Student: The target is a carrier domain-containing protein from Amycolatopsis pithecellobii, possibly just one domain of it, and the binder is a nanobody.

Target sequence: MVNQTKQISEADAIRSWLRQQISQHTDRSLDLLENDVPLSSYGMDSISAISLAVEIEERYGLELDTDTLWEYRTIDRLVQLLTTLTPA

Starting nanobody: QVQLQESGGGLVQAGGSLRLSCAASGRTSSIYEVGWFRQAPGKEREFVAAVIRSDGITYNADSVKGRFTISRDNAKNTVSLQMNSLKPEDTAVYYCAAEDRSAGNFFVYNYWGQGTQVTVSS

The predicted pose of the binder on its target:
């Protein structure tokens, strides 16, 4: 029987990318990142937080305002937002 | 300028409870989020719990869900951490931290307390 190719969902791809950027900006290993706690919990400095927002905007062709970032402040919430806003 | 002061740490047997308190003073009107972090010897500082001051929404790290409860008292400018079912692995210095919602300061805890020691003996 031929193995079925498991397709990576758009949400899974976004989550994986976000986790890698956050890991890089906070110097935390991937296994220590929790998807349902605020990004502020990772000890990010202000320059890193701005850089992360710019990286998200550039990768997904979006404009994000600060009120949106405050509302969607966890990895899971950002994945939800980005999945909704990016075309299929 | 904001100052944070923790209290309530101490020595407790495994299975016991402690309640930590964090008092905020100074220019607190722009503080959006208050959280608790902890650091055990030789380990990285880790997030424990947070509460949003305006609406009381809370977050807990997986390691403490169901055992720790964060709560706020906006009238007293205090945030508390009720710690139940304590384990030796909860032994750490516990820090209170606050996120200032000033322009350009999203995702960042800007103010930190000096820490309070919690020691859980077996």
């Amino acid at each position: 029987m031929v193995n079925q190719t498991k397709q990576i969902s758009e949400a899974d791809a976004i989550r994986s990318w976000l986790r890698q950027q956050i890991s890089q900006h906070t110097d935390r290993s991937l296994d220590l990142l929790e998807n349902d706690v605020p990004l502020s919990s990772y000890g990010m400095d202000s320059i890193s937080a701005i850089s992360l927002a710019v990286e998200i905007e550039e990768r997904y062709g979006l404009e994000l305002d600060t009120d949106t970032l405050w509302e969607y402040r966890t990895i899971d919430r950002l994945v939800q937002l980005l999945t909704t806003l990016t075309p299929a | 300028q904001v100052q944070l002061q923790e209290s309530g740490g101490g020595l407790v047997q495994a299975g016991g409870s402690l309640r930590l308190s964090c008092a905020a003073s100074g220019r607190t009107s722009s503080i959006y989020e208050v959280g608790w972090f902890r650091q055990a010897p030789g380990k990285e500082r880790e997030f424990v719990a947070a509460v949003i001051r305006s609406d009381g929404i809370t977050y807990n790290a997986d390691s403490v869900k169901g055992r720790f409860t964060i709560s706020r008292d906006n009238a007293k400018n205090t945030v508390s951490l009720q710690m139940n079912s304590l384990k030796p692995e909860d032994t750490a210095v516990y820090y209170c931290a606050a996120e200032d919602r000033s322009a350009g300061n999203f995702f960042v805890y800007n103010y930190w307390g000096q820490g309070t020691q919690v020691t859980v003996s077996s």

Where do they meet?

Tutor: On a patch of helices and loops. The target offers nonpolar L39, A49, I50, L69 and W70, bordered by serines, acidic D36 and D67, and basic R73. Numbering runs sequentially along each chain, with no antibody scheme. All structures and outcomes here are computed, so every statement about binding is a prediction rather than a measurement.

Student: The first variant is Y32Q, in the binder's CDR1. The tyrosine touches target W70 and R73 and hydrogen-bonds to R73. What happens?

Tutor: It outperforms the start in silico and becomes the incumbent, the design to beat. Q32 keeps only the W70 contact, while binder E99 gains a hydrogen bond to W70 and binder F106 reaches target D67. The smaller side chain may give CDR3 room to settle.

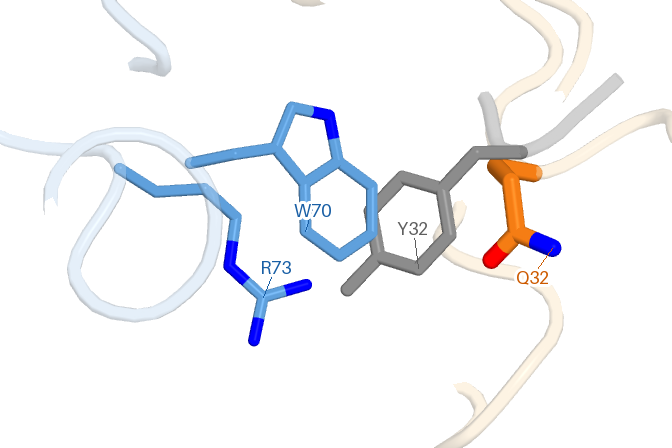
Y32Q beside target W70 and R73, with the old side chain gray, the new one orange and target residues blue. Throughout, dashed lines are the polar contacts of just the one model drawn; a bond that most other predictions lack is treated as absent in the text.

Student: Next is Y59I+E99L+F106W+F107I. On the target, Y59 touches P38, R73 and T74; E99 bonds to W70; F106 meets S46, T66, D67 and W70; and F107 lies among nonpolar residues including L39, A49 and L69.

Tutor: This is predicted to be very harmful, and no reliable complex emerges. With four contact residues changed together, none can be singled out.

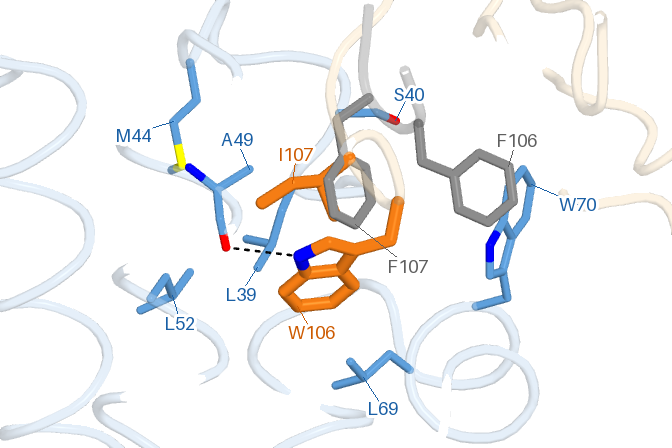
F107I and F106W near target L39, A49, L69 and W70.

Student: What about E33L+I52E+F107Y+V108S? E33 hydrogen-bonds to target S40, I52 touches target W70 and R73, F107 occupies that nonpolar patch, and V108 rests against target D45.

Tutor: The set is expected to enhance affinity, and all four carry forward. L33 meets target P38, E52 forms a salt bridge with target R73, and S108 makes little contact. Y107 keeps most of the ring's contacts and adds a hydrogen bond to the backbone of target L69. Binder E99 also pairs with R73, while binder D55 lets go of it. Charge pairing and the new hydroxyl plausibly help, though the credit belongs to the group.

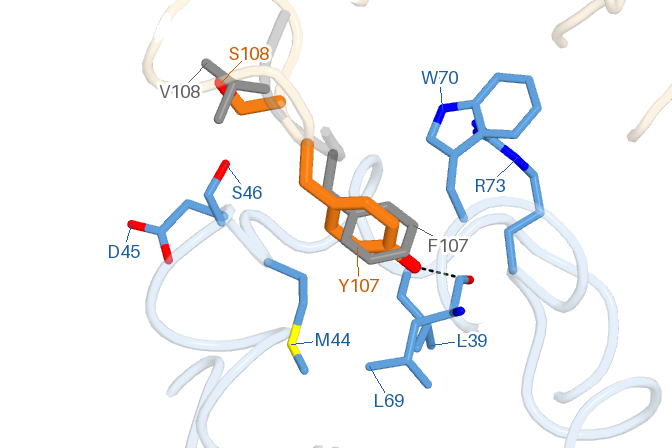
F107Y and V108S with target L39, M44, D45, L69 and W70.

Student: Then comes L33F+N105Y+F106T+Y109K. On the target, L33 touches P38, N105 hydrogen-bonds to S46, F106 meets S46 and T66, and Y109 lies against S40 and S41, bonding to the latter.

Tutor: It underperforms badly in silico, with no trustworthy binding arrangement. Adding two rings while removing two others may spoil the fit, but the cause is unresolved.

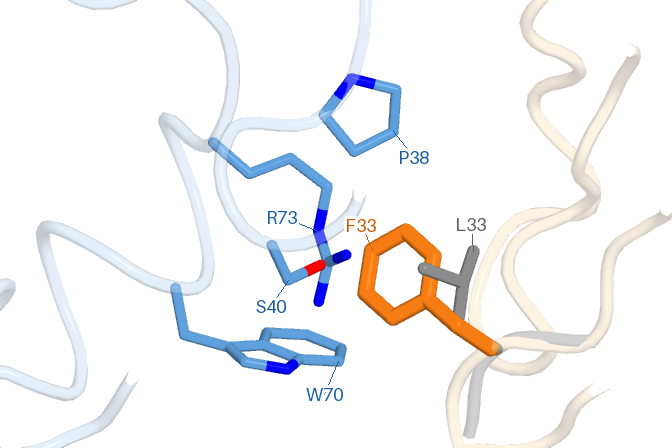
L33F laid onto the earlier design's pose, near target P38, S40 and R73.

Student: And Y107H alone? The tyrosine touches target L39, S40, M44, D45, A49 and W70, and bonds to the L69 backbone.

Tutor: That is expected to reduce affinity. H107 only grazes target S40 and W70. Binder R101 loses its salt bridge to target D67, and binder N105 its bonds to target S46. A smaller, more polar ring probably fills the patch too poorly to steady the loop.

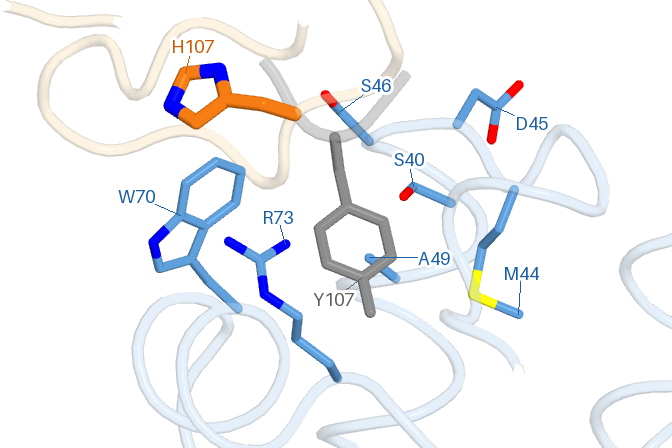
Y107H among target S40, M44, A49 and W70.

Student: How does L33E+R53M+N105S+Y107F fare? L33 touches target P38, R53 has no stable partner, N105 bonds to target S46, and Y107 fills the nonpolar patch.

Tutor: The combination is predicted to be harmful. E33 pairs with target R73, but binder E99 loses its own bridge there. M53 finds no steady contact, S105 hardly reaches S46, and F107 stays well packed without the hydroxyl's bond. Lost polar contacts may account for the decline, though no substitution is isolated.

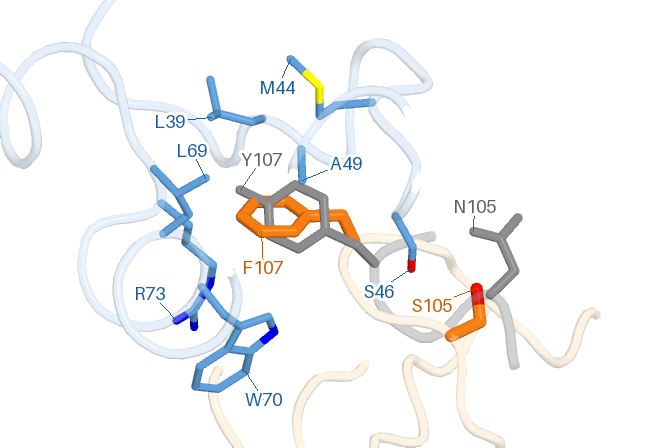
Y107F and N105S near target L39, S46, L69 and W70.

Student: Suppose we take Y107K, replacing the ring that spans target L39 to W70.

Tutor: It underperforms the incumbent in silico. K107 just brushes W70, and binder N105 again loses target S46. Binder F106 picks up target M44, D45 and A49, apparently moving toward the vacated space without making up for it. A flexible, charged chain seems a poor match here.

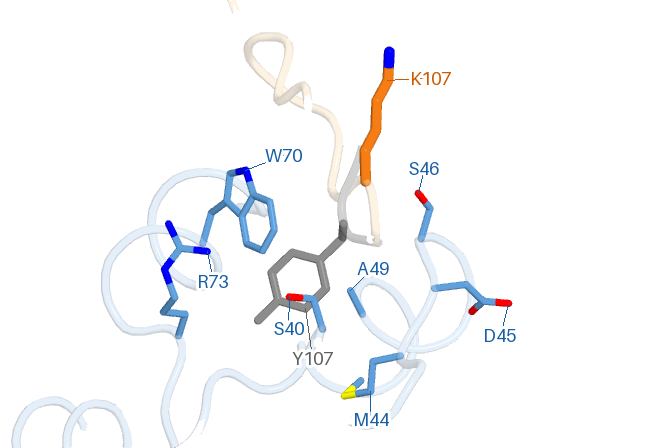
Y107K near target M44, D45, A49 and W70.

Student: What does L33Q do? The leucine's partner is target P38.

Tutor: It is expected to reduce affinity sharply, and the complex cannot be placed with confidence. Leucine's nonpolar surface may suit the proline. Still, designs with glutamate here do dock, so polarity alone doesn't explain so large a drop.

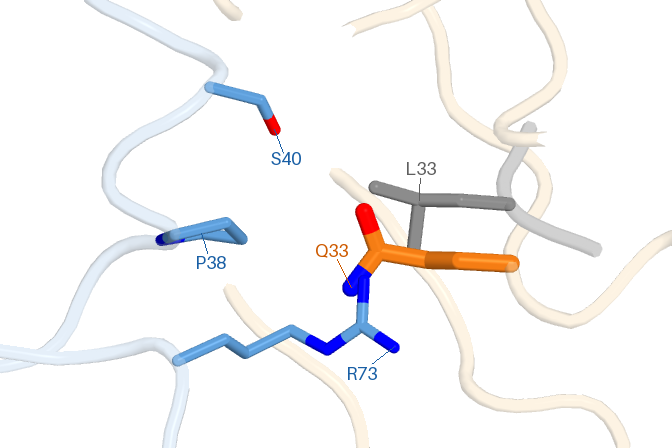
L33Q near target P38, S40 and R73.

Student: Now E99N, in CDR3. The glutamate hydrogen-bonds to target S40 and W70 and forms a salt bridge with target R73.

Tutor: The substitution is predicted to be severely harmful, leaving no dependable pose. Asparagine is shorter and neutral, so it likely lacks both the reach and the charge to link those partners.

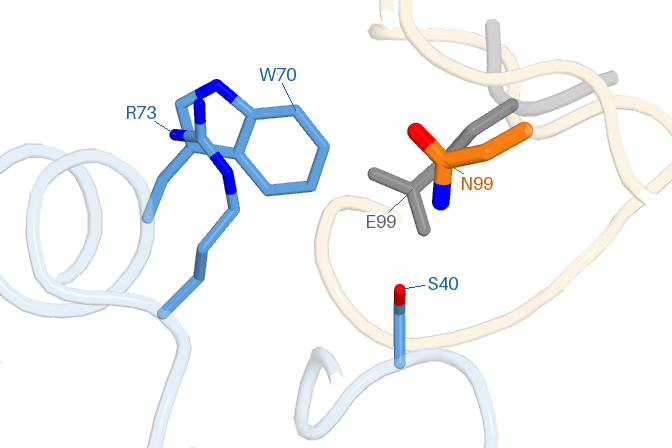
E99N beside target S40, W70 and R73.

Student: Consider L33P+Y59E+F106Y+Y107R. On the target, L33 touches P38; Y59 covers P38, R73 and T74; F106 meets S46 and T66; and Y107 fills the nonpolar patch.

Tutor: In silico it underperforms by a wide margin, with no convincing complex. Two contact rings become charged and proline constrains CDR1, and any of these could contribute.

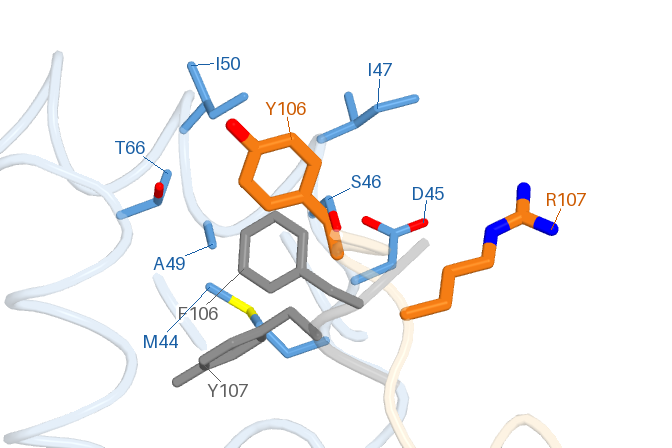
Y107R and F106Y laid onto the earlier design's pose, near target M44, S46, A49 and T66.

Student: And R101Q+Y107D+S108R+Y109H? R101 pairs with target D67 and leans on target W70. Y107 is in its patch, S108 skims target S40 and M44, and Y109 bonds to target S41.

Tutor: A steep reduction in affinity is expected, and the docking is uncertain. Aspartate in the nonpolar patch is a reasonable suspect, but it shares the variant with three other changes.

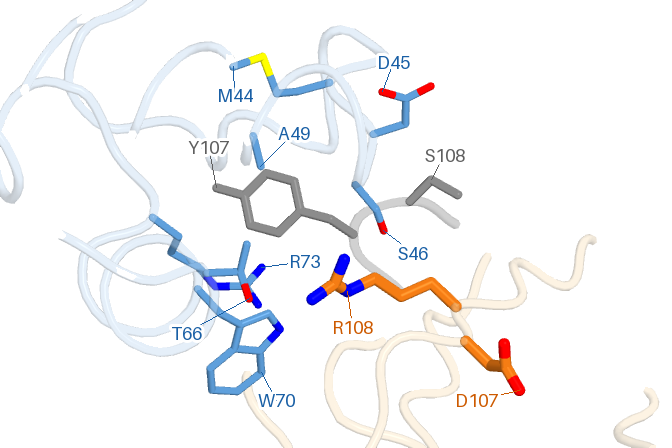
Y107D and S108R laid onto the earlier design's pose, near target M44, D45 and W70.

Student: Next, E99Y+R101F+N105T+Y107Q. The original residues engage target R73, D67, S46 and the nonpolar patch, respectively.

Tutor: These are predicted to be very harmful together, and no credible pose appears. Both of CDR3's salt bridges become impossible and the ring at 107 goes, so several causes may overlap.

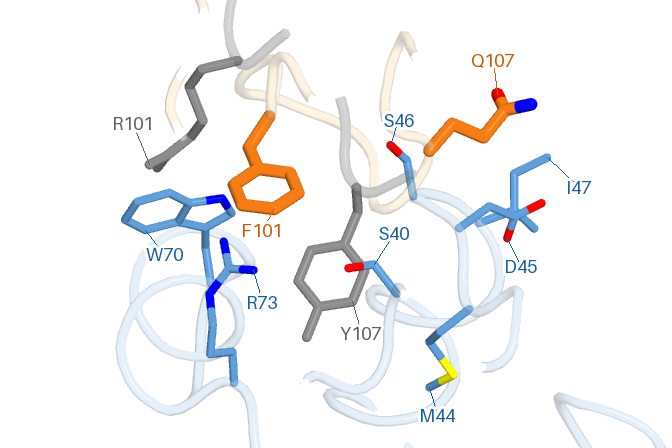
Y107Q and R101F laid onto the earlier design's pose, near target M44, S46, W70 and R73.

Student: What of Y107E by itself, in place of the tyrosine against target L39, M44, A49 and W70?

Tutor: Affinity is expected to fall. E107 only skims target S46, and binder N105 loses its bonds there. Binder R101 leaves target D67 and ends up near the like-charged target R73. Burying a carboxylate is costly, which may be why the loop rearranges.

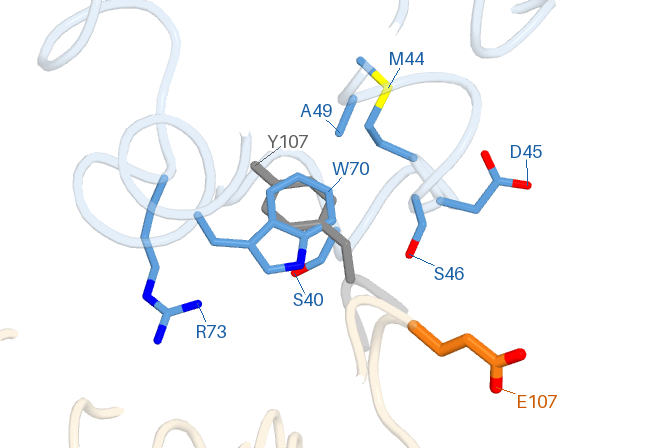
Y107E near target M44, S46, A49 and W70.

Student: Now F106W alone. The phenylalanine touches target S46 and T66, and its backbone bonds to S46.

Tutor: This variant outperforms the incumbent in silico and replaces it. W106 still touches S46 and T66 and extends to target I50 and W70, so the larger ring probably covers more nonpolar surface. It was also part of an earlier losing set, which shows how a group can mask a useful substitution.

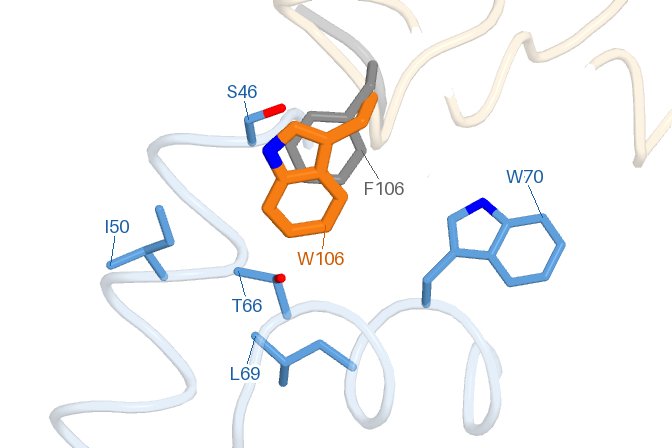
F106W among target S46, I50, T66 and W70.

Student: How about Y59T, in CDR2? The tyrosine covers target P38, R73 and T74, and in this incumbent it hydrogen-bonds to target R77.

Tutor: It is predicted to be strongly harmful. T59 touches target D36, V37 and P38 instead, while binder E52 loses its bridge to R73 and binder F47 loses P38. Threonine seems too short to span the two parts of the site.

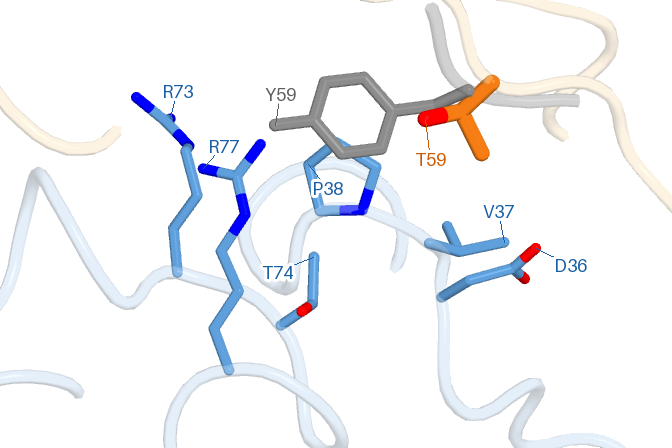
Y59T with target D36, V37, P38, R73, T74 and R77.

Student: And Y59V, replacing the same contacts with target P38, R73, T74 and R77?

Tutor: It too underperforms greatly in silico, this time without a reliable pose. Polar and nonpolar short side chains both lose, which suggests that the tyrosine's reach and flat ring matter.

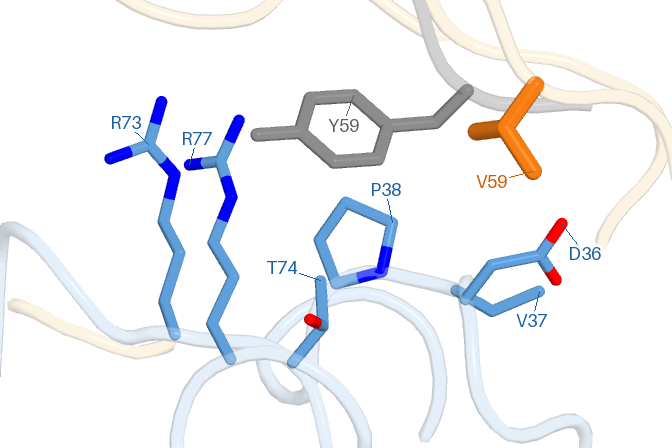
Y59V near target P38, R73, T74 and R77.

Student: Then R101W. The arginine pairs with target D67 and lies against target W70.

Tutor: Expect a large reduction in predicted affinity. W101 still touches W70, but the salt bridge is gone. Binder N105 loses its bond to the target S46 backbone, and binder L33 loses contact with target R73. The bulky ring may disturb neighboring contacts, beyond any cost of removing the charge.

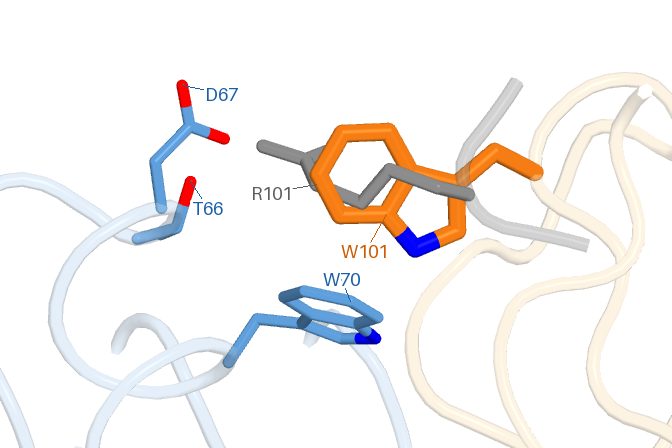
R101W beside target T66, D67 and W70.

Student: What about R101N+N105D+S108G+Y109W? On the target, R101 engages D67 and W70, N105 bonds to both the side chain and backbone of S46, S108 grazes S40, and Y109 touches S40 and bonds to S41.

Tutor: The set is predicted to be harmless but no real gain, so the incumbent stays. N101 keeps W70, D105 keeps a bond to S46, G108 makes little contact, and W109 touches and bonds to S40. The D67 bridge therefore seems dispensable in this setting, although gains and losses could be cancelling.

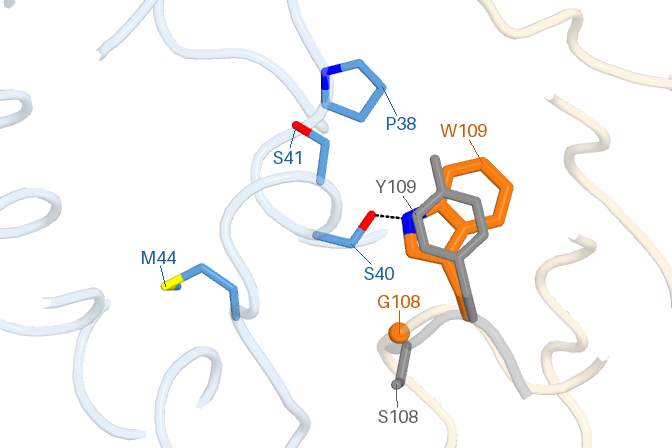
Y109W and S108G near target P38, S40, S41 and M44.

Student: Which design is best overall?

Tutor: The one carrying Y32Q+E33L+I52E+F106W+F107Y+V108S. It far outperforms the start in silico, and its modelled interface is confident.

Final nanobody: QVQLQESGGGLVQAGGSLRLSCAASGRTSSIQLVGWFRQAPGKEREFVAAVERSDGITYNADSVKGRFTISRDNAKNTVSLQMNSLKPEDTAVYYCAAEDRSAGNWYSYNYWGQGTQVTVSS

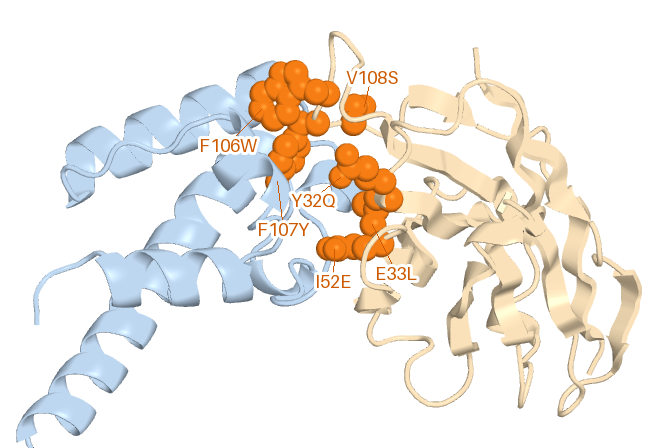
The whole final complex, with the target pale blue, the binder pale orange and side chains that differ from the start as orange spheres.

Student: So what does this target want from a binder?

Tutor: The predictions favor two large aromatics in CDR3: tyrosine at 107 against target L39, M44, A49 and W70, and tryptophan at 106 reaching target I50 and T66. They favor glutamates at binder 99 and 52 around target R73, though only 99 is tested alone, and tyrosine at 59 spanning target P38 to R77.

Around that core, the preferred binder has glutamine at 32, leucine at 33, a hydrogen-bonding residue at 105 for target S46, and an aromatic at 109 by target S40. Framework F37 and F47 rest on the target's V37 to S41 stretch, but their importance is untested.

The predictions argue against histidine or charged residues at binder 107, short side chains at 59, asparagine at 99, glutamine at 33 and tryptophan at 101.